# Variants of a minibinder against a CdiI immunity protein

The target was the CdiI immunity protein domain-containing protein from Micromonospora.

Target sequence: MTDDRQFVERFAEVTRGRRPTGLVEQWEQFVGFCEEGYHDVLDEYWFDLSVRRTIETALTDDRLQGFPQMGWFREQVGAVDERFRAVLSEERFPARVELPWWEAYLPAWAGPVLAAELWDSYHVRVEVRPN

Starting binder sequence: SERKERQLTAWIARKAARRVKKALPPELNLSIDIDDDHVIVRDADGDDVLTLYVVDNEIVPTINSDHSDKIRRVLREMGVID

Here is the predicted structure of the unmutated complex.
């Protein structure tokens, strides 16, 4: 595609230095950890999850909408989003009702450390998967 | 696979930056900027405190801080440096 360089440059401008493939890879890696049972504390869960806000910035930025490469990016993110939705329960975090969907719902399962913190902080039980 | 190894190395670099930030005084108001091939910890003025480059499945640090001894201790604990 003759516009590939322009897309990458504009994408980096919108996302403060990120490449589309790098964002997809980071998002997929985090979701993979969640599929196994996220292994760290809640504060690290939020930090790792924050890549999805950067992705949303790209998905909603008007400067990017005219590039055909956004079709590929939406498709790649969409596939990973479907995987992440599958690790979420239908129950919300008690105090997070006005947040984007990826931040609003409890994971349906977690590693022992995160599960213990969810009980200690919110008195919610999630399935524990050792990892 | 080489792709999975690079992704793991990048993930370790991001976690090392997080651990350095947590170990330093919160009054420094440090921020973490993530790029595809490096992670930068910056002070409140926007100056680089720590940069962690991902090169060939290794993490290469550059430290510019009055807290360099503590930063090195954290990196050593994580196996990023000897």
């Amino acid at each position: 595609m003759t516009d590939d360089r322009q897309f990458v440059e504009r994408f980096a401008e919108v996302t403060r230095g990120r490449r589309p493939t790098g964002l997809v890879e980071q998002w997929e890696q985090f979701v993979g950890f969640c599929e196994e049972g996220y292994h760290d504390v809640l504060d690290e869960y939020w930090f790792d999850l924050s890549v999805r806000r950067t992705i949303e910035t790209a998905l909603t930025d008007d400067r990017l909408q005219g590039f055909p490469q956004m079709g590929w990016f939406r498709e790649q993110v969409g596939a990973v989003d479907e995987r992440f939705r599958a690790v979420l329960s239908e129950e919300r975090f008690p105090a997070r009702v006005e947040l984007p969907w990826w931040e609003a719902y409890l994971p349906a399962w977690a590693g022992p450390v995160l599960a213990a913190e969810l009980w200690d902080s919110y008195h919610v039980r999630v399935e524990v998967r050792p990892n | 696979s080489e792709r999975k190894e690079r992704q793991l190395t990048a993930w370790i670099a991001r976690k090392a930056a997080r651990r350095v930030k947590k170990a330093l005084p919160p009054e420094l108001n440090l921020s973490i900027d993530i790029d595809d091939d490096h992670v930068i910890v910056r002070d409140a003025d926007g100056d680089d405190v720590l940069t962690l480059y991902v090169v060939d499945n290794e993490i290469v640090p550059t430290i510019n801080s009055d807290h360099s001894d503590k930063i090195r201790r954290v990196l050593r604990e994580m196996g990023v440096i000897d």

All structures and effects on binding described here came from computation, not from measurement.

## 1. Arginine in place of Trp11

In the starting design, which served as the first template, Trp11 on the binder's first helix rested against target Gln29, Phe33 and His39. Arginine here was expected to reduce affinity sharply, and the template was kept. The variant could not be placed reliably on the target, perhaps because this patch needed an aromatic ring.

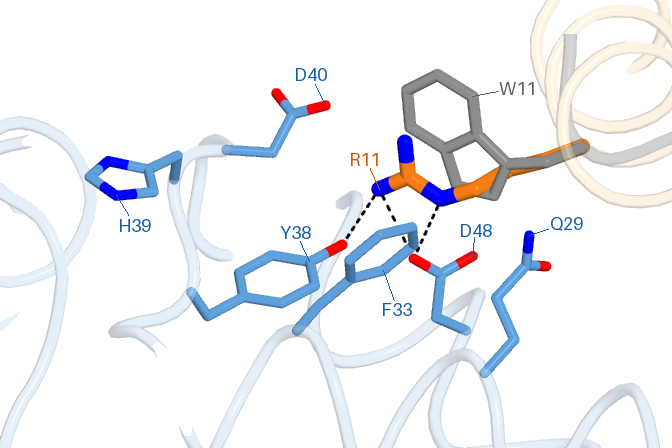
Arginine (orange) in place of binder Trp11 (gray), with target residues including Gln29, Phe33 and His39 in blue. Each close-up shows one of several predicted models, with close polar atoms joined by dashes; the text goes by what most predictions agree on, which may be fewer bonds.

## 2. Serine in place of Asp35

Asp35, in a binder loop, only grazed target Gly17 and Arg18. The edit to serine was expected to enhance affinity, and this variant became the template. Ser35 made similarly faint contact with target Arg16, Gly17 and Arg18, so the contacts did not explain the gain.

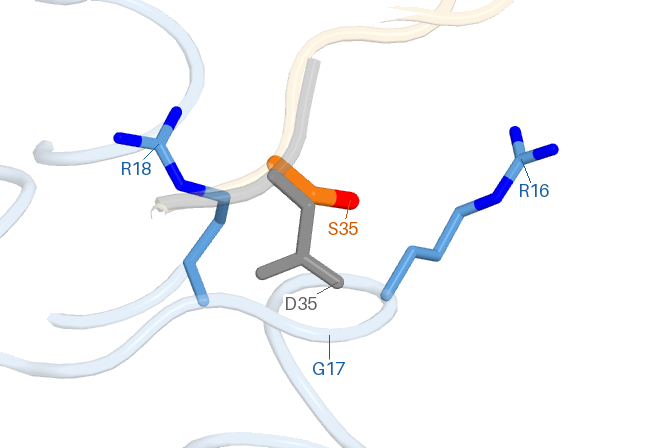
Serine in place of binder Asp35, with target Arg16, Gly17 and Arg18.

## 3. Arginine in place of Lys22

Lys22, on the binder's first helix, formed salt bridges with target Asp43 and Glu44. A large reduction in affinity was expected with arginine, so lysine stayed. Arg22 paired with Glu44 alone. Since the charge was unchanged, its longer reach and broad guanidinium group may have fitted the two neighboring acids less well than lysine's compact amine.

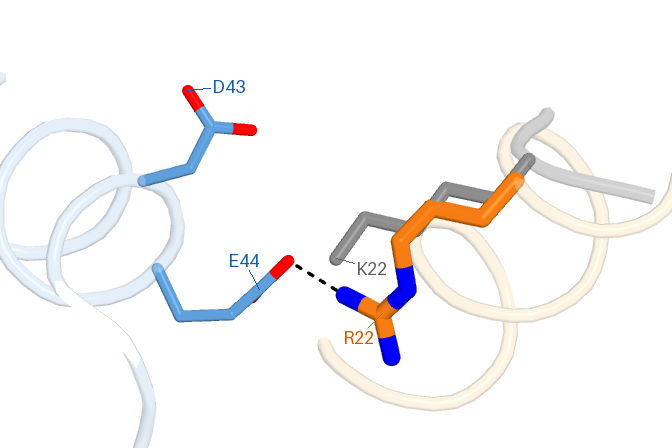
Arginine in place of binder Lys22, with target Asp43 and Glu44.

## 4. Arginine in place of Gln7

Earlier in the same helix, binder Gln7 made a backbone hydrogen bond with target Gln29. Arginine was expected to reduce affinity and was not carried forward. The hydrogen bond persisted with Arg7, leaving no evident cause for the decline among the contacts.

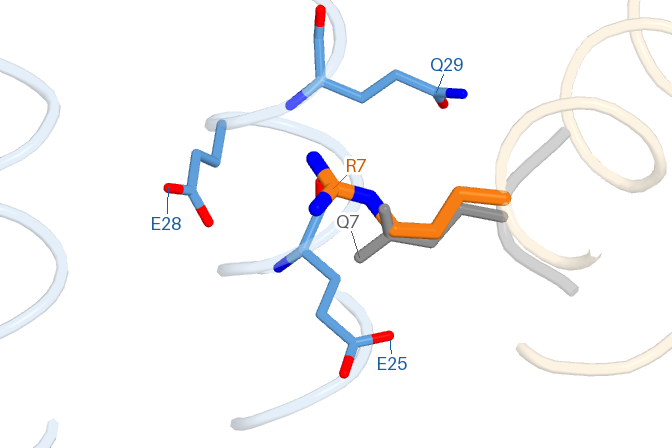
Arginine in place of binder Gln7, with target Glu25, Glu28 and Gln29.

## 5. Tyrosine in place of Lys15

From the binder's first helix, Lys15 made salt bridges to target Glu44 and Asp48. The tyrosine variant was expected to reduce affinity greatly, and the template stood. No dependable model of the complex emerged. A neutral ring could not supply the positive charge that had paired with both acids, which probably contributed.

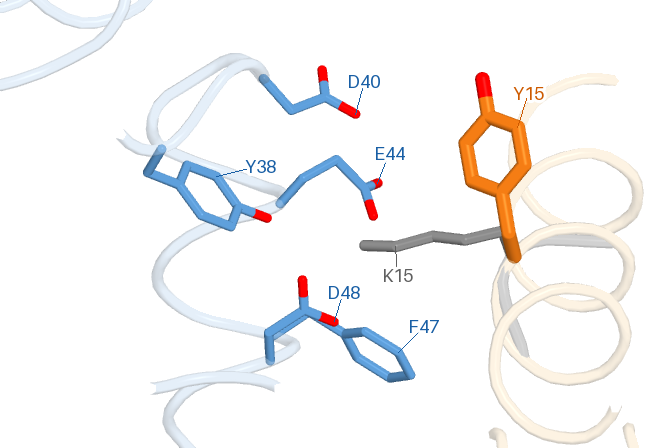
Tyrosine in place of binder Lys15, overlaid on the template's pose, with target residues including Glu44 and Asp48.

## 6. Threonine in place of Ile34

Ile34, on the binder's first strand, lay against the ring of target Phe47. With threonine, affinity was expected to fall steeply, so isoleucine was retained. Thr34 only brushed target Arg18, Gln26 and Phe47. Threonine shares isoleucine's branching but is smaller and more polar, so it likely offered the ring too little hydrophobic surface.

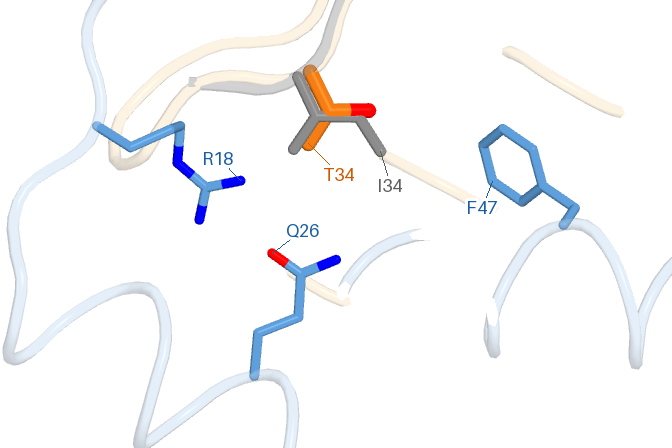
Threonine in place of binder Ile34, with target Arg18, Gln26 and Phe47.

## 7. Aspartate in place of Ile34

This edit put an acid where binder Ile34 had met target Phe47. It was expected to reduce affinity severely and was set aside. Asp34 had only marginal contact with target Arg18 and Gln26, and none with Phe47.

Elsewhere, binder Gln7 and Arg14 lost their hydrogen bonds to target Gln29. Gln7 settled against target Glu25, while Arg14 came near the like charge of target Arg18. Losing the hydrophobic contact may have disturbed the seating of the helix as well.

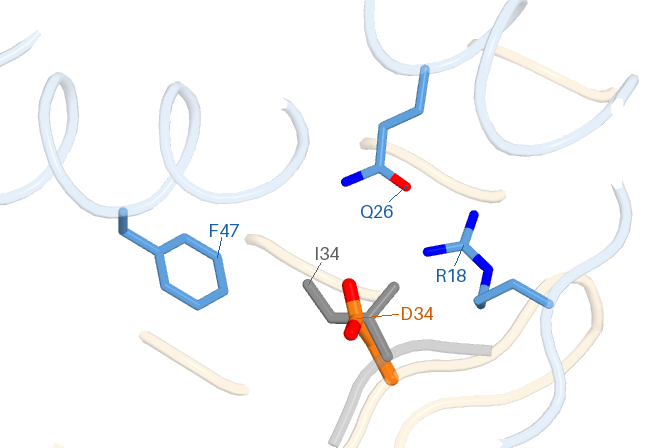
Aspartate in place of binder Ile34, with target Arg18, Gln26 and Phe47.

## 8. Tyrosine in place of Arg14

Arg14, on the binder's first helix, leaned on target Gln26 and hydrogen-bonded to target Gln29. Tyrosine was expected to reduce affinity by a wide margin, leaving the template unchanged. The variant's position on the target was uncertain. Possibly a rigid ring could not reach both glutamines as the long, flexible arginine had.

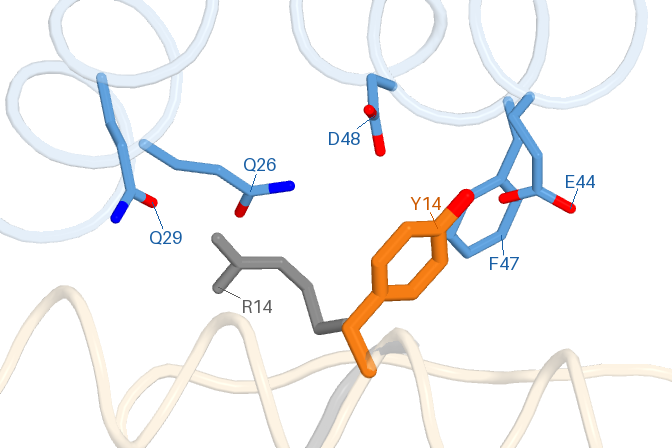
Tyrosine in place of binder Arg14, overlaid on the template's pose, with target residues including Gln26, Gln29 and Phe47.

## 9. Proline in place of Arg14

The same binder arginine, partner to target Gln26 and Gln29, was next exchanged for proline. Expected affinity dropped sharply, and Arg14 was kept. Again there was no trustworthy bound arrangement. Besides removing the arginine's contacts, proline may have distorted the helix, since it lacks the backbone amide hydrogen used in helical hydrogen bonding.

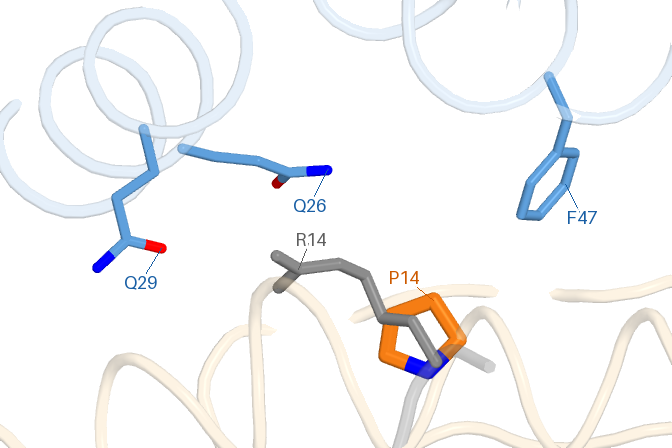
Proline in place of binder Arg14, with target Gln26, Gln29 and Phe47.

## 10. Tyrosine in place of Trp11

In the current template, binder Trp11 sat against target Gln29 and Phe33. Tyrosine was expected to enhance affinity, and it joined Ser35 in the new template. Tyr11 preserved both contacts and added a hydrogen bond to target His39. The likely advantage was a ring that still covered the patch while carrying a hydroxyl for its polar edge.

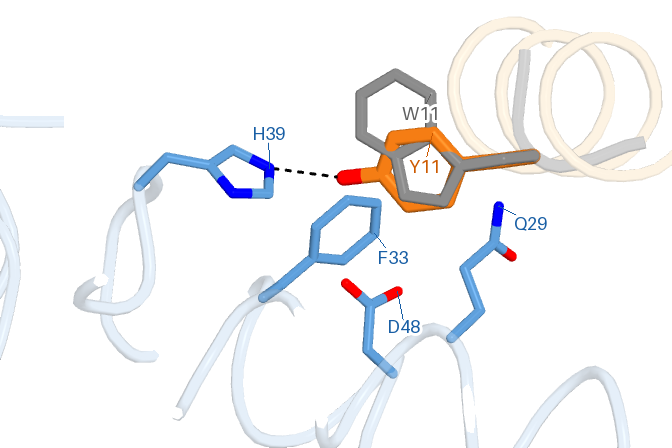
Tyrosine in place of binder Trp11, with target Gln29, Phe33, His39 and Asp48.

## 11. Glutamine in place of Ile34

Binder Ile34, still in contact with target Phe47, was changed to a longer, neutral, polar residue. The edit was expected to reduce affinity greatly and was not adopted. Gln34 found no lasting partner on the target.

Binder Tyr11 gained packing and a hydrogen bond with target Asp48, but binder Arg14 lost its bond to target Gln29, and binder Asp36 lost its packing and salt bridge with target Arg18. As with threonine and aspartate, a polar side chain seemed unable to hold the strand against Phe47.

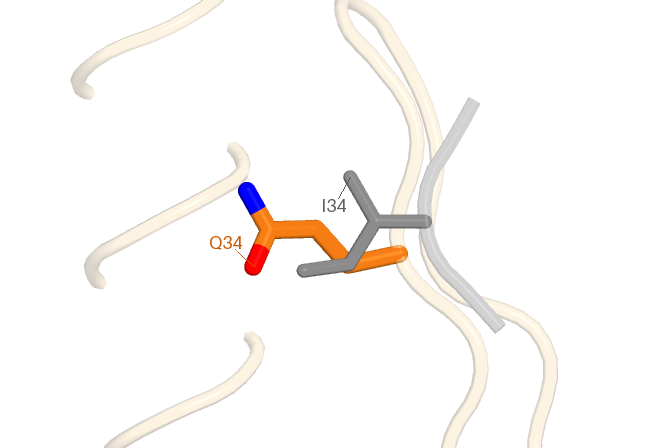
Glutamine in place of binder Ile34, with the template overlaid on the variant's pose and no target residue near enough to draw.

## 12. Tyrosine in place of Asp36

Asp36, in the binder loop, nestled against target Arg18 and Arg19, formed salt bridges with both and hydrogen-bonded to the latter's backbone. A large loss of affinity was expected from tyrosine, so the template remained. Tyr36 held no stable target contact, and binder Ile34 came away from target Phe47.

Binder Tyr11 gained packing with target His39 and a hydrogen bond to target Asp48, and the binder's own Arg19 paired with target Asp40. These additions apparently could not replace a small acid tethering the loop to two arginines.

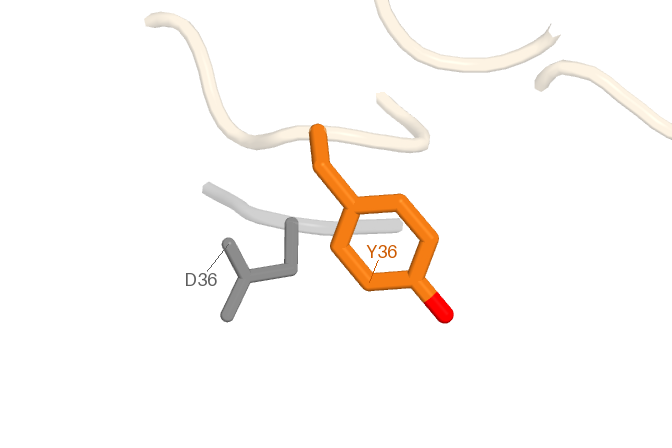
Tyrosine in place of binder Asp36, with the template overlaid on the variant's pose and no target residue near enough to draw.

## 13. Tyrosine in place of Lys15

This edit recurred on the template carrying Tyr11, where binder Lys15 still bridged target Glu44 and Asp48. Once more it was expected to reduce affinity sharply, and it was discarded. The complex again could not be modelled with confidence, suggesting that the new residue at position 11 had not relieved the need for lysine's charge.

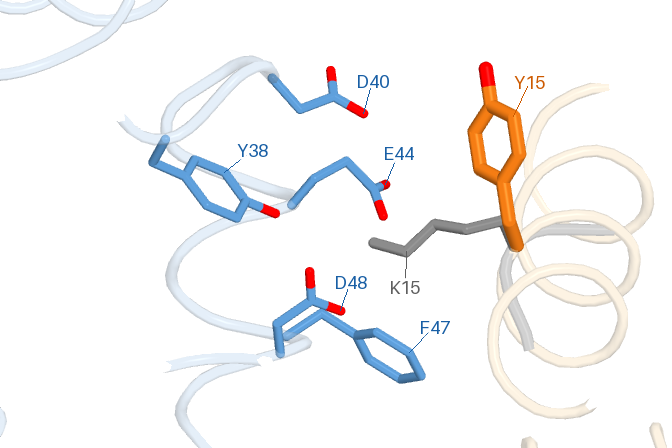
Tyrosine in place of binder Lys15, overlaid on the template's pose, with target residues including Asp40, Glu44 and Asp48.

## 14. Tyrosine in place of Ser35

In this template, Ser35 of the binder loop made only glancing contact with target Arg18. Enhanced affinity was expected with tyrosine, and the variant, now bearing Tyr11 and Tyr35, became the template. Tyr35 lay against target Gly17. Glycine has no side chain to shield its backbone, so the broad ring probably covered a surface that aspartate and serine had scarcely reached.

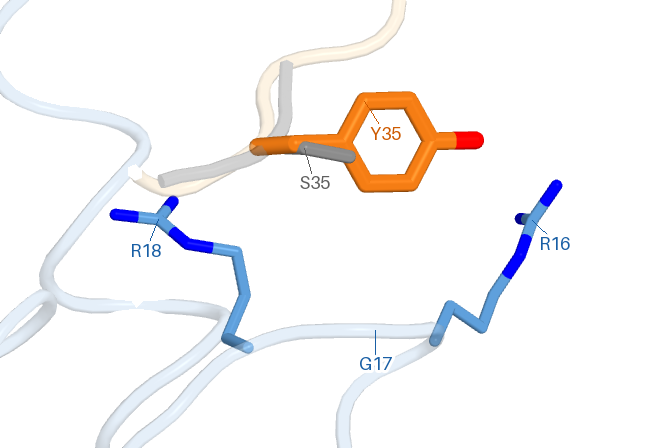
Tyrosine in place of binder Ser35, with target Arg16, Gly17 and Arg18.

## 15. Leucine in place of Lys15

Here an aliphatic side chain replaced the binder lysine that paired with target Glu44 and Asp48. Leucine was expected to reduce affinity severely, and Lys15 stayed. Leu15 merely skimmed target Asp40, and binder Tyr11 lost its packing with target Gln29. Because leucine generally suits helices, the missing salt bridges were a likelier cause than damage to the fold.

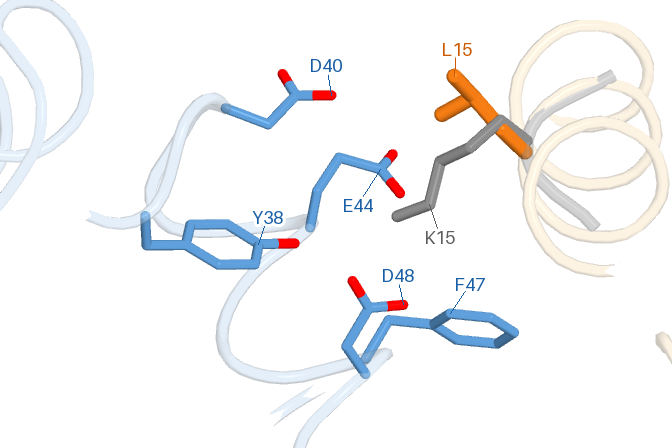
Leucine in place of binder Lys15, with target residues including Asp40, Glu44 and Asp48.

## 16. Histidine in place of Arg18

The binder's Arg18, on its first helix, formed salt bridges with target Asp43 and Glu44 and pressed against target Glu44 and Phe47. Histidine was expected to leave affinity about the same, and the template was not replaced.

His18 lay against all three residues and hydrogen-bonded to Glu44. Binder Tyr11 also gained a hydrogen bond to target Asp48, and binder Lys15 gained packing with target Glu44. Together these contacts may have offset the lost salt bridges.

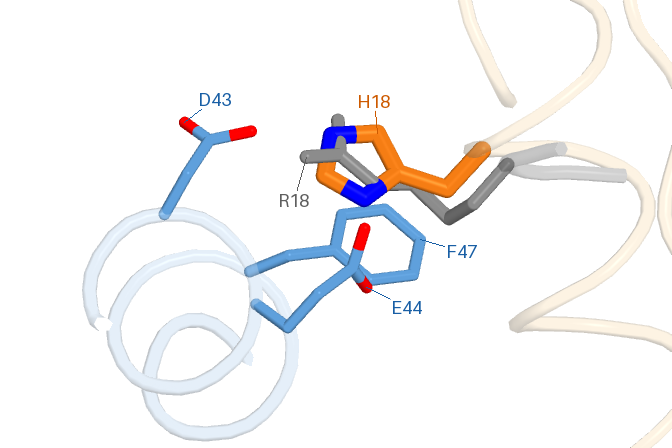
Histidine in place of binder Arg18, with target Asp43, Glu44 and Phe47.

## 17. Arginine in place of Tyr11

Binder Tyr11 rested on target Gln29 and Phe33 and hydrogen-bonded to target His39. The edit was expected to reduce affinity greatly, so tyrosine was retained. Arg11 kept both packing contacts but traded the hydrogen bond for a salt bridge with target Asp48.

Elsewhere, binder Arg14 met target Phe47, binder Asp33 paired with target Arg16, and binder Arg18 shifted its packing from target Glu44 to Asp43. Binder Lys22 lost its salt bridge to Glu44. As in the first variant, the missing aromatic ring seemed to matter, and the new charge pairs did not compensate.

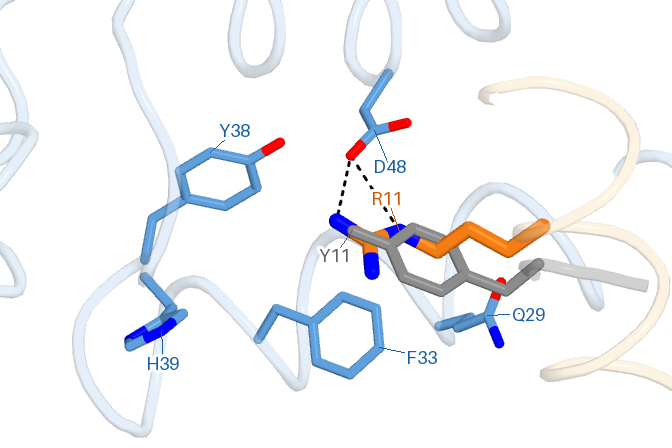
Arginine in place of binder Tyr11, with target residues including Gln29, Phe33, His39 and Asp48.

## The final template and what the predictions favored

Variant 14 ranked best overall, with tyrosine in place of Trp11 and tyrosine in place of the original Asp35. Together these edits were expected to enhance affinity greatly over the starting design, and the interface was predicted with confidence.

Final binder sequence: SERKERQLTAYIARKAARRVKKALPPELNLSIDIYDDHVIVRDADGDDVLTLYVVDNEIVPTINSDHSDKIRRVLREMGVID

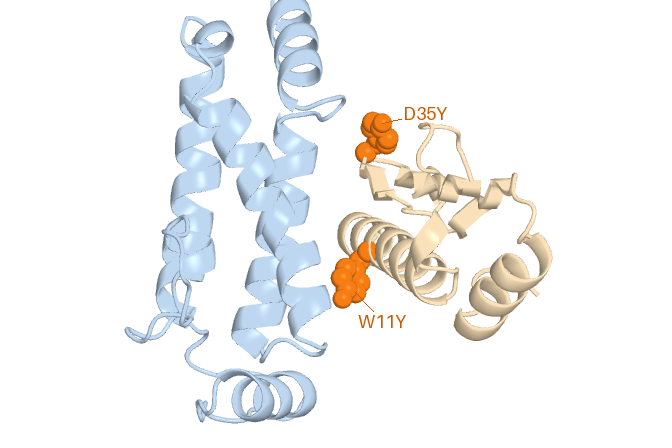
The final complex, with the target in pale blue, the binder in pale orange and the side chains that differ from the start as orange spheres.

On the binder's first helix, the predictions favored an aromatic residue at position 11 against target Gln29 and Phe33, preferably a tyrosine bonding to target His39. They also favored arginine at 14 for target Gln26 and Gln29, and lysines at 15 and 22 for the acidic patch of target Asp43, Glu44 and Asp48. Position 18 accepted arginine or histidine, while glutamine was preferred to arginine at 7.

Along the binder's strand and loop, the favored set was hydrophobic isoleucine at 34 against target Phe47, tyrosine at 35 over target Gly17, and aspartate at 36 for target Arg18 and Arg19.

The edits to avoid, by predicted affinity, were polar residues at 34, arginine at 11, tyrosine or proline at 14, and the uncharged replacements tried at 15 and 36. Even arginine at 22 was strongly disfavored, suggesting that this target called for side chains of matching shape as well as matching charge.